# Minibinder mutations against a Paraburkholderia Cof subfamily hydrolase

The target is a Cof subfamily protein of the haloacid dehalogenase superfamily, from Paraburkholderia.

Target sequence: METRSCAGRTSRLPWRAVVIDLDGTLLDNQGRLSNYSAQVLEHLHRREMKIIFATGRLDVDARRSLTKLGFTPTVVSCNGTLIKTGPSSPPALERTLAPASSVKILHFIQSVQLHVTLFSRAGWHALTPNPFFADYIAGSGLTCRYHTESELRSIKAFKILLQGDVIAADNAYTALRHRFGKVVALSRSSAQTIDIVSPNHNKMTAVRWFLARQQIALSQTIAFGDAMNDLELLSSVGHGVVMANAMPELKRHLPRHPQAPPNHQHGVARYLDQLLAL

Starting binder sequence: ESFEEDAEEFVEDAKEDLLELIKFARKNPDNEDLRELVKEQLKEFKKRLELWLDFIDEDDDDSSSDDDNPSDPNDDEYEDIYEDLKEEVEEVLQ

Co-folded model of the target and the binder:
């Protein structure tokens, strides 16, 4: 047996967890997980590395892209407001938007020219079909339910997603931050979007909460991401890795972080294979 | 009121999270990362509580708390919760 690698030195694997974003990071440009990437992650899982996926997607939506994995993944979904260790498990963490905040926000956004989609455990909810999201919904095989405004107010949502014209989104973002910034977390995954979740919750806070329960420190964690909603996570872990295809703004904030090959070249798996001498 | 209920929900959730982390830190006294995390979460709790109270005052537009009131009853209750959590954290740290 030749596995006494760590006995006399620190040249081994100080890493106990890996946290991986999905879109633009692990998944290719068609939202697929390659066989190679799945094999690398399965190997790490067999070596008892904790593998966590951190995404803005709904839990069920994230899991449909992960079906190739030979293990049941832990998913941090809806921008860090929901953690599930399996598709049928009760949530390990669940934080919906506060009811008064939701009602006030839904009323406030009646005056902006943006489409609204609520993310709940039951799926997506909206008033009317959203042209900025319709292709994604159609490609997902999942449904969006349509409601009256009164009905939307009663939905316990993890996230409110606003989408529309860039100028309308910029104006709405400034107004929302001024009016509600103390009681919600606001972020943007693109120039056309605003994500609204419970305060104190993002991918990093959810991952830290979960890993602390596993007695794993962020300093023992590798993370990969490509967008500004990954900034907190990548800057907080012991080894944060920025994808080569990452948004320029993220690269400017993290100029000294290592880079992985682009997502369409399976960069997460390639980086891990090389880093960990798999 | 609805916003007061939201603040209570925040306090309950954040208190639960911190107490659970304190429990883990007590079971693992040599784990410096857990000790630092409890300190950071206590600081975060206080910061977020102050932001919530500030938001409720601003949104209300109702200056029901007079300038002569040395302490708002809700402020006293939340300060007691914070001080209890602070004591729990201090016990974990030493």
């Amino acid at each position: 047996m030749e596995t006494r690698s760590c006995a006399g030195r620190t040249s081994r694997l100080p890493w106990r967890a890996v946290v991986i974003d999905l879109d633009g990071t692990l998944l290719d440009n068609q939202g697929r997980l390659s066989n190679y990437s799945a094999q690398v992650l399965e190997h790490l899982h067999r070596r008892e590395m904790k593998i966590i996926f951190a995404t803005g997607r709904l839990d069920v939506d994230a899991r449909r892209s992960l079906t190739k994995l030979g293990f049941t993944p832990t998913v941090v979904s809806c921008n860090g407001t929901l953690i599930k260790t399996g598709p049928s498990s009760p949530p390990a963490l669940e934080r919906t938007l506060a009811p008064a905040s939701s009602v006030k926000i839904l009323h406030f956004i009646q005056s902006v020219q943006l489409h609204v989609t609520l993310f709940s455990r039951a799926g997506w909810h909206a008033l009317t079909p959203n042209p900025f999201f319709a292709d994604y919904i159609a490609g997902s095989g999942l449904t969006c339910r349509y409601h009256t405004e009164s009905e939307l107010r009663s939905i316990k949502a993890f996230k409110i997603l606003l989408q529309g014209d860039v100028i309308a989104a910029d104006n709405a973002y400034t107004a929302l931050r001024h009016r509600f910034g103390k009681v919600v977390a606001l972020s943007r995954s693109s120039a056309q979007t605003i994500d609204i979740v419970s305060p104190n919750h993002n991918k990093m806070t959810a991952v830290r909460w979960f890993l602390a329960r596993q007695q794993i420190a962020l300093s023992q964690t590798i993370a990969f991401g490509d967008a500004m909603n990954d900034l907190e996570l990548l800057s907080s872990v012991g080894h944060g890795v920025v994808m080569a295809n990452a948004m320029p703004e993220l690269k400017r904030h993290l100029p000294r972080h290592p880079q992985a090959p682009p997502n369409h070249q399976h960069g997460v798996a390639r980086y891990l294979d090389q880093l960990l001498a798999l | 009121e609805s916003f007061e209920e939201d603040a209570e929900e925040f306090v309950e959730d954040a208190k639960e999270d911190l107490l659970e982390l304190i429990k883990f830190a007590r079971k693992n006294p040599d784990n410096e990362d857990l000790r630092e995390l409890v300190k950071e979460q206590l600081k975060e709790f206080k910061k977020r509580l102050e932001l919530w109270l500030d938001f409720i005052d601003e949104d209300d537009d109702d200056s029901s708390s007079d300038d002569d009131n040395p302490s708002d009853p809700n402020d006293d209750e939340y300060e007691d919760i914070y001080e209890d959590l602070k004591e729990e954290v201090e016990e974990v740290l030493q």

None of these binders has been made or assayed; all structures and binding effects are computed.

## Phe55Ser

The starting design is the initial reference. Its Phe55, in helix 2, rests against target Phe180, Lys182 and Val183. Once Phe55Ser is introduced, the binder is predicted to bind more weakly. No reliable bound arrangement emerges, probably because the small, polar serine cannot cover this largely nonpolar patch. The reference is unchanged.

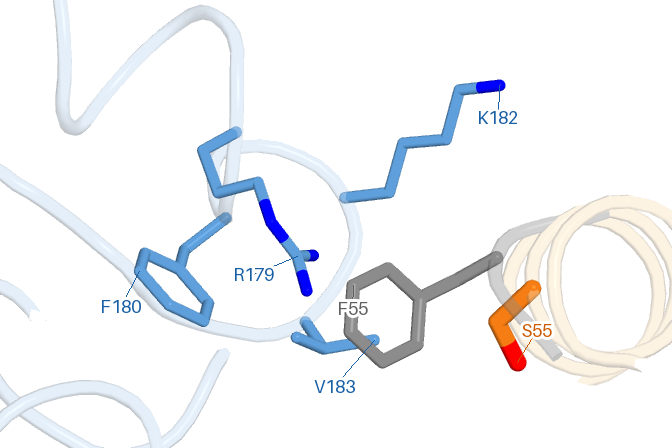
Phe55Ser overlaid on the reference pose near target Arg179, Phe180, Lys182 and Val183, with the old side chain gray, the new one orange and target residues blue. Dashes in these pictures mark polar contacts in a single prediction; the description keeps to bonds found in a majority of the models.

## Phe24Trp

Binder Phe24, in helix 1, lies against target Arg213. The Phe24Trp variant is predicted to be less able to bind the target. Its placement becomes uncertain, which suggests that the larger indole fits poorly where a phenyl ring sat. Phe24 stays.

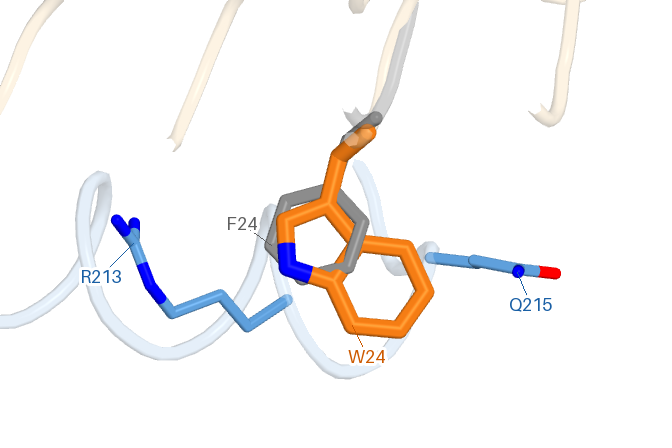
Phe24Trp beside target Arg213 and Gln215.

## Asn28Ser + Glu40Asp + Asp59Glu

Binder loop residue Asn28 grazes target Gln215. In helix 2, Glu40 forms a salt bridge with target Arg208, and Asp59 with target Lys104 and Arg179. The predicted binding verdict is greatly improved, and this mutant becomes the reference.

Ser28 still only grazes Gln215, Asp40 keeps its bridge, and Glu59 pairs with Arg179 alone. Binder Leu21 gains contact with target Trp209. Adjusting the reach of two acids may let the helices seat better, but the contacts do not explain so large a gain, and no single mutation can be credited.

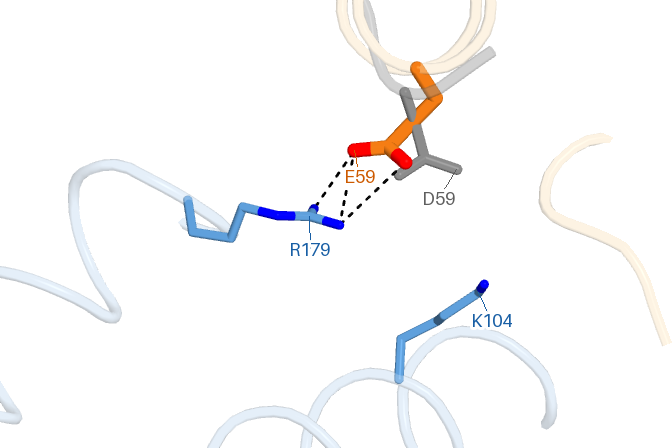
Asp59Glu beside target Lys104 and Arg179.

## Ser2Ala + Glu58Ser

Ser2, in the binder's N-terminal loop, brushes target Ala100, while Glu58 in helix 2 pairs with target Lys182. With both mutations, the binder is expected to bind more weakly and is set aside.

Ala2 remains peripheral, and Ser58 has no lasting target contact. Binder Asp13 also loses its salt bridge to target Arg95, although Leu21 reaches target Arg213. Removing the charge opposite Lys182 is a plausible cause, though it is not tested alone.

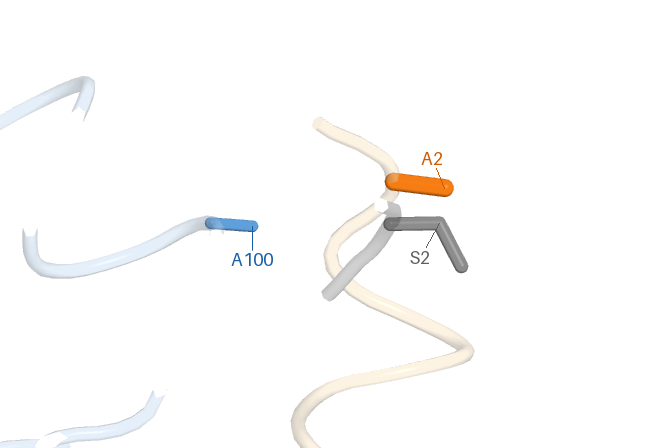
Ser2Ala beside target Ala100.

## Glu1Leu + Asp6Ala + Leu37Gln

The binder's terminal Glu1 touches target Pro99 and Ala100. Asp6, in helix 1, contacts target Ala98 and Ala100 and hydrogen-bonds to the backbone of Ala100 and Ser101, as well as to Ser101 itself. Leu37, in helix 2, lies against target Arg208. This variant is predicted to be much less able to bind, and the reference stands.

The complex has no dependable geometry. Alanine cannot reproduce the hydrogen bonds of Asp6, and glutamine makes position 37 polar; either could contribute, as could the loss of Glu1.

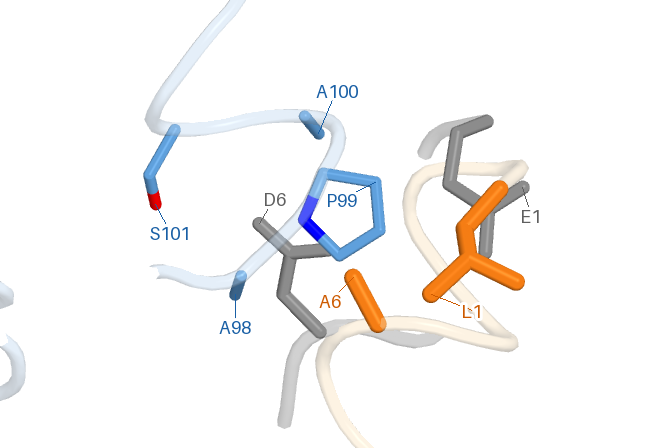
Asp6Ala and Glu1Leu overlaid on the reference pose near target Ala98, Pro99, Ala100 and Ser101.

## Arg48Gln

Binder Arg48, in helix 2, rests on target Asn200. The computed binding verdict for Arg48Gln is improved, making this the new reference.

Gln48 hydrogen-bonds to Asn200 and the backbone of target Lys182 and packs against target Pro199 and Asn200, while binder Glu44 draws away from Asn200. The shorter, neutral amide seems well suited to linking these two target loops, and it removes a positive charge near Lys182.

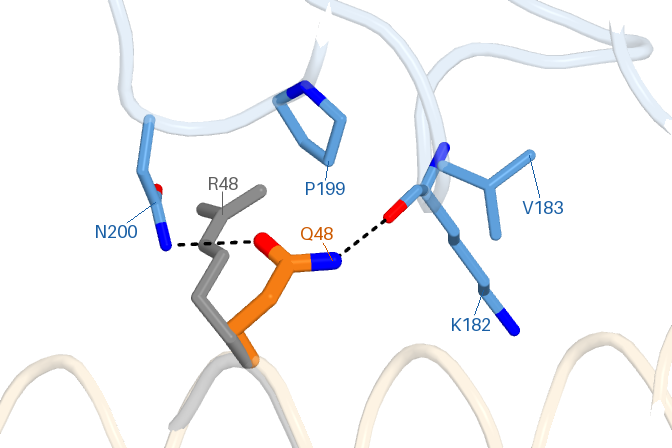
Arg48Gln among target Lys182, Val183, Pro199 and Asn200.

## Glu9Gln + Leu37Tyr

Binder Glu9, in helix 1, skims target Ala98 and Pro99, and Leu37 in helix 2 contacts target Arg208. Once Glu9Gln + Leu37Tyr is introduced, the binder becomes tighter in the prediction, and both mutations are carried forward.

Gln9 makes no persistent contact, whereas Tyr37 spans target Arg208, Trp209 and Ala212 and hydrogen-bonds to the Trp209 backbone. Binder Glu20 now touches Trp209, and binder Asn31 hydrogen-bonds to target Gln215. Binder Leu34 leaves Ala212, and Asp40 loses its bridge to Arg208. Tyrosine's broad ring and hydroxyl are the likelier source of the gain, although the two mutations are not separated.

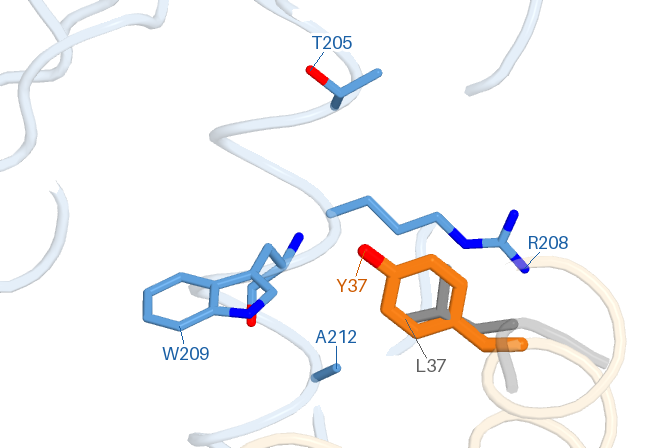
Leu37Tyr beside target Thr205, Arg208, Trp209 and Ala212.

## Phe3Leu

Binder Phe3, early in helix 1, lies against target Ala100 and Lys104. The Phe3Leu variant is predicted to be about as able to bind as the reference, and is not adopted.

Leucine keeps both contacts, so an aromatic ring appears unnecessary here. Binder Trp52 also reaches target Ala98, and Glu59 pairs with Lys104, without evident benefit.

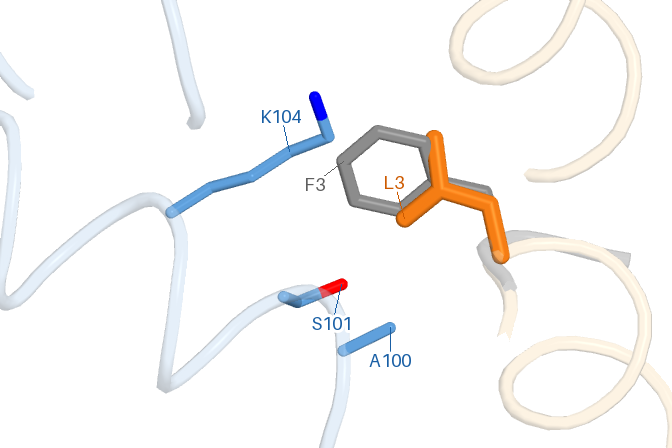
Phe3Leu beside target Ala100, Ser101 and Lys104.

## Glu44Gln

Binder Glu44, in helix 2, makes only marginal contact with target Asn200. The predicted binding verdict for Glu44Gln is steady, so Glu44 remains.

Gln44 sits closer against Asn200 and binder Trp52 gains target Ala98, but binder Asp13 loses a backbone hydrogen bond with target Arg95. Charge at position 44 seems to matter little.

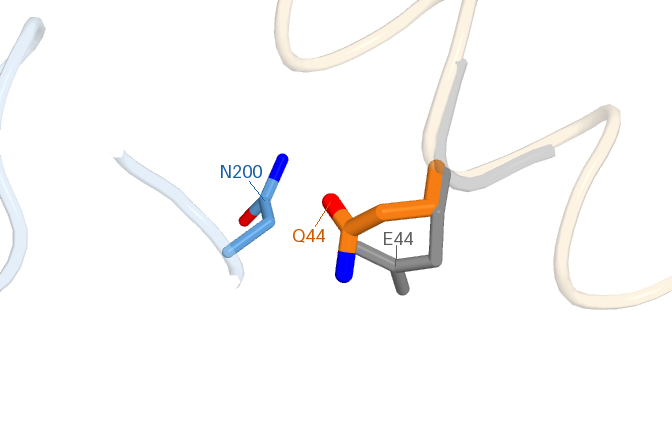
Glu44Gln beside target Asn200.

## Asp13Tyr + Asp33Asn + Trp52Ser

Binder Asp13, in helix 1, engages target Arg95 through packing, a salt bridge and a backbone hydrogen bond. In helix 2, Asp33 touches target Ala217 and Trp52 covers target Val183. With these three mutations, the binder is predicted to become far weaker, and none is kept.

Tyr13 retains only the packing, Asn33 still touches Ala217, and Ser52 has no stable contact. Binder Gln48 loses target Pro199 and the Lys182 backbone, and Asn31 loses target Gln215. New contacts from binder Phe10 to Pro199 and Asp40 to target Arg208 evidently do not compensate. Uncovering Val183 and removing an acid from Arg95 may both be costly.

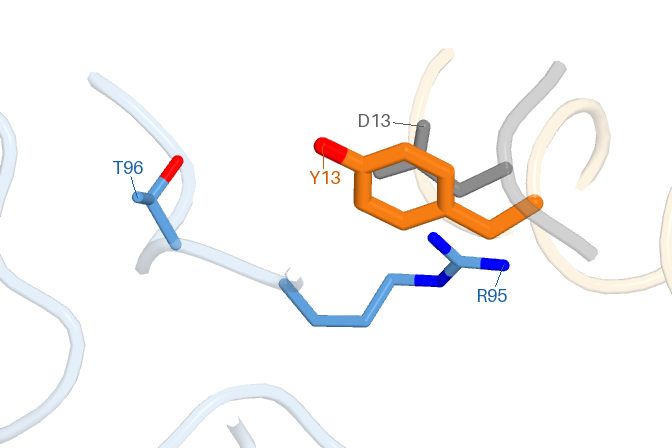
Asp13Tyr beside target Arg95 and Thr96.

## Glu1Met + Asp6Leu + Gln48Met

Binder Glu1 touches target Pro99 and Ala100, Asp6 hydrogen-bonds to target Ala100 and Ser101, and Gln48 links the target's Lys182 backbone to Pro199 and Asn200. The variant is expected to be much less able to bind and is discarded.

No trustworthy binding mode is found. Nonpolar side chains cannot supply the hydrogen bonds made at positions 6 and 48, which probably matters. Both mutants that replace Asp6 fare very poorly, but both also alter Glu1 and a third residue.

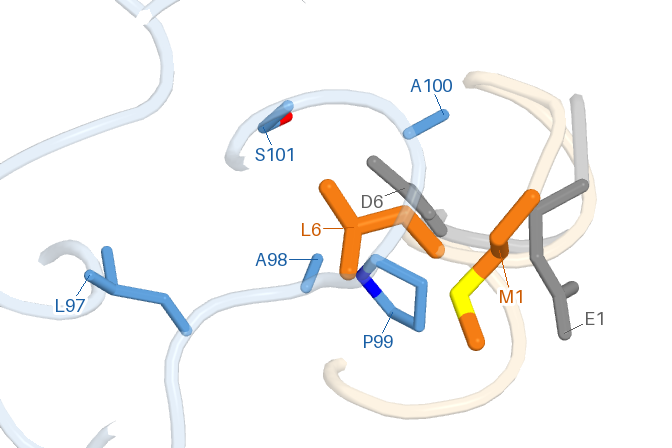
Asp6Leu and Glu1Met overlaid on the reference pose near target Leu97, Ala98, Pro99, Ala100 and Ser101.

## Asp54Glu

Binder Asp54, in helix 2, rests against target Lys182. The modelled binding verdict for Asp54Glu is steady, and the reference is retained.

The longer Glu54 forms a salt bridge with Lys182. This may add little because binder Glu58 already pairs with that lysine.

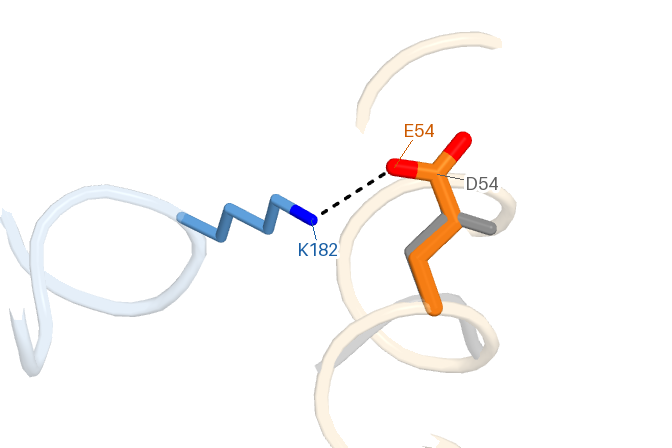
Asp54Glu beside target Lys182.

## Ser28Asn + Glu44Gln

Binder loop residue Ser28 now hydrogen-bonds to target Gln215, while Glu44 grazes target Asn200. Once both are mutated, the binder is predicted to be neither tighter nor weaker, and the reference holds.

Each new amide packs against and hydrogen-bonds to its respective partner. Binder Phe3 gains target Ser101 and Asp40 regains target Arg208, but Asp13 loses all contact with target Arg95. These shifts may offset one another.

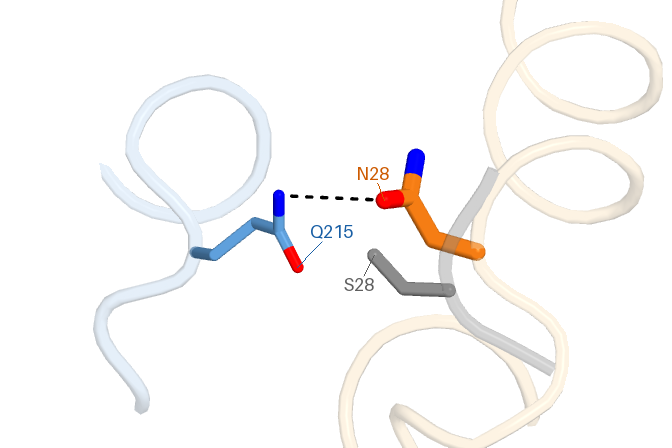
Ser28Asn beside target Gln215.

## Glu16Ser

Binder Glu16, in helix 1, forms a salt bridge with target Arg95. The Glu16Ser variant is predicted to bind about equally well and is not carried forward.

Ser16 makes no consistent target contact. The lost bridge is probably redundant, since binder Asp13 and Asp17 also pair with Arg95.

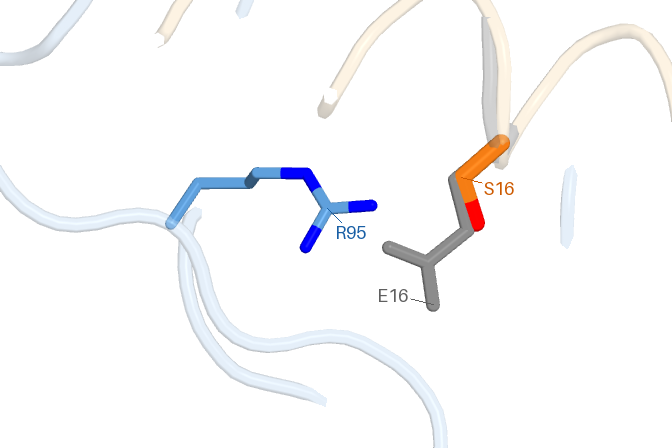
Glu16Ser beside target Arg95.

## Ser28Asn

Here the binder's Ser28, which hydrogen-bonds to target Gln215, is mutated alone. The computed binding verdict is steady, and serine stays.

Asn28 preserves the hydrogen bond, suggesting that either small polar residue serves. Binder Leu34 and Asp40 recover target Ala212 and Arg208, respectively. Meanwhile, binder Asp13 and Asp17 lose backbone hydrogen bonds with target Arg95 and Trp209, and Glu16 loses its bridge to Arg95.

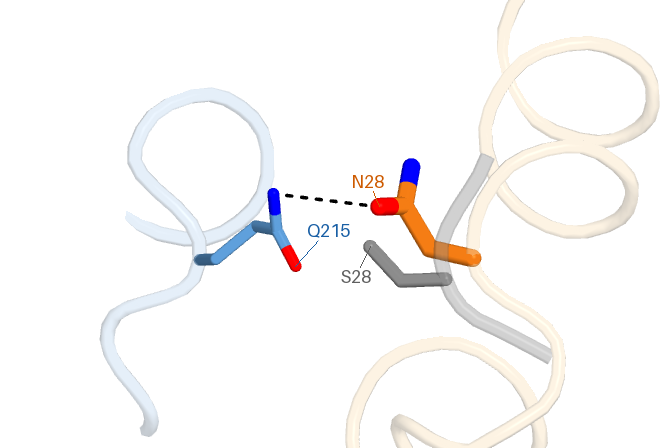
Ser28Asn beside target Gln215.

## Phe3Leu + Asp54Glu

Binder Phe3 contacts target Ala100 and Lys104, and Asp54 contacts target Lys182. With both mutations, predicted binding is essentially unchanged, so the reference remains.

Leu3 keeps its packing and Glu54 bridges to Lys182, as in the single mutants. Binder Trp52 gains target Ala98 and Glu59 gains Lys104, while Gln48 stops packing against target Asn200. Combining these conservative mutations reveals no added benefit.

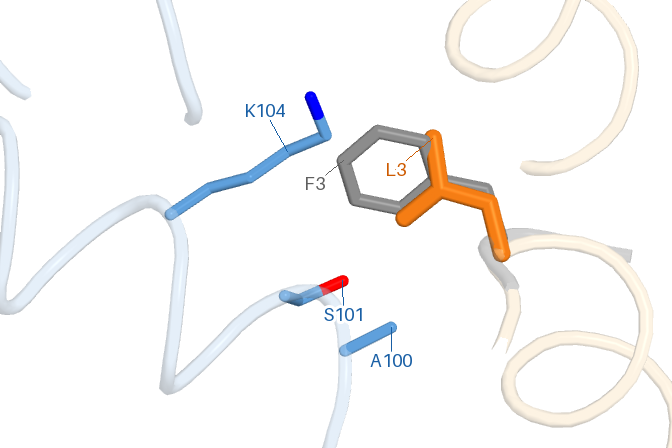
Phe3Leu beside target Ala100, Ser101 and Lys104.

## Final design and target preferences

The best design carries Glu9Gln + Asn28Ser + Leu37Tyr + Glu40Asp + Arg48Gln + Asp59Glu. It is predicted to bind far better than the starting design, with a confidently modelled interface.

Final binder sequence: ESFEEDAEQFVEDAKEDLLELIKFARKSPDNEDLREYVKDQLKEFKKQLELWLDFIDEEDDDSSSDDDNPSDPNDDEYEDIYEDLKEEVEEVLQ

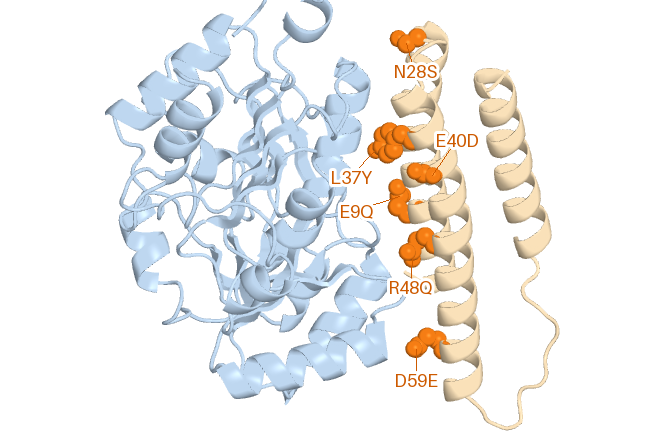
The final complex, with the target pale blue, the binder pale orange and side chains that differ from the start shown as orange spheres.

The predictions favor aromatic binder residues at the main packing sites: Phe55 against target Phe180 and Val183, Phe24 against Arg213, and, on evidence from combined mutations, Trp52 against Val183 and Tyr37 across Arg208, Trp209 and Ala212. They favor a neutral amide at binder position 48, between the target's Lys182 backbone and Asn200, and probably aspartate at position 6 for the backbone of target Ala100 and Ser101.

Binder acids complement the target's basic residues, with Asp13 and Asp17 at Arg95, Glu20 at Arg213, Glu58 at Lys182 and Glu59 at Arg179. Additional bridges to an already paired residue appear to add little, and binder positions 3, 28, 44 and 54 tolerate the conservative mutations tried. The predictions argue against serine at 55 and tryptophan at 24 and, less directly, against shrinking Trp52, removing the charge of Glu58 or making positions 6 and 48 nonpolar.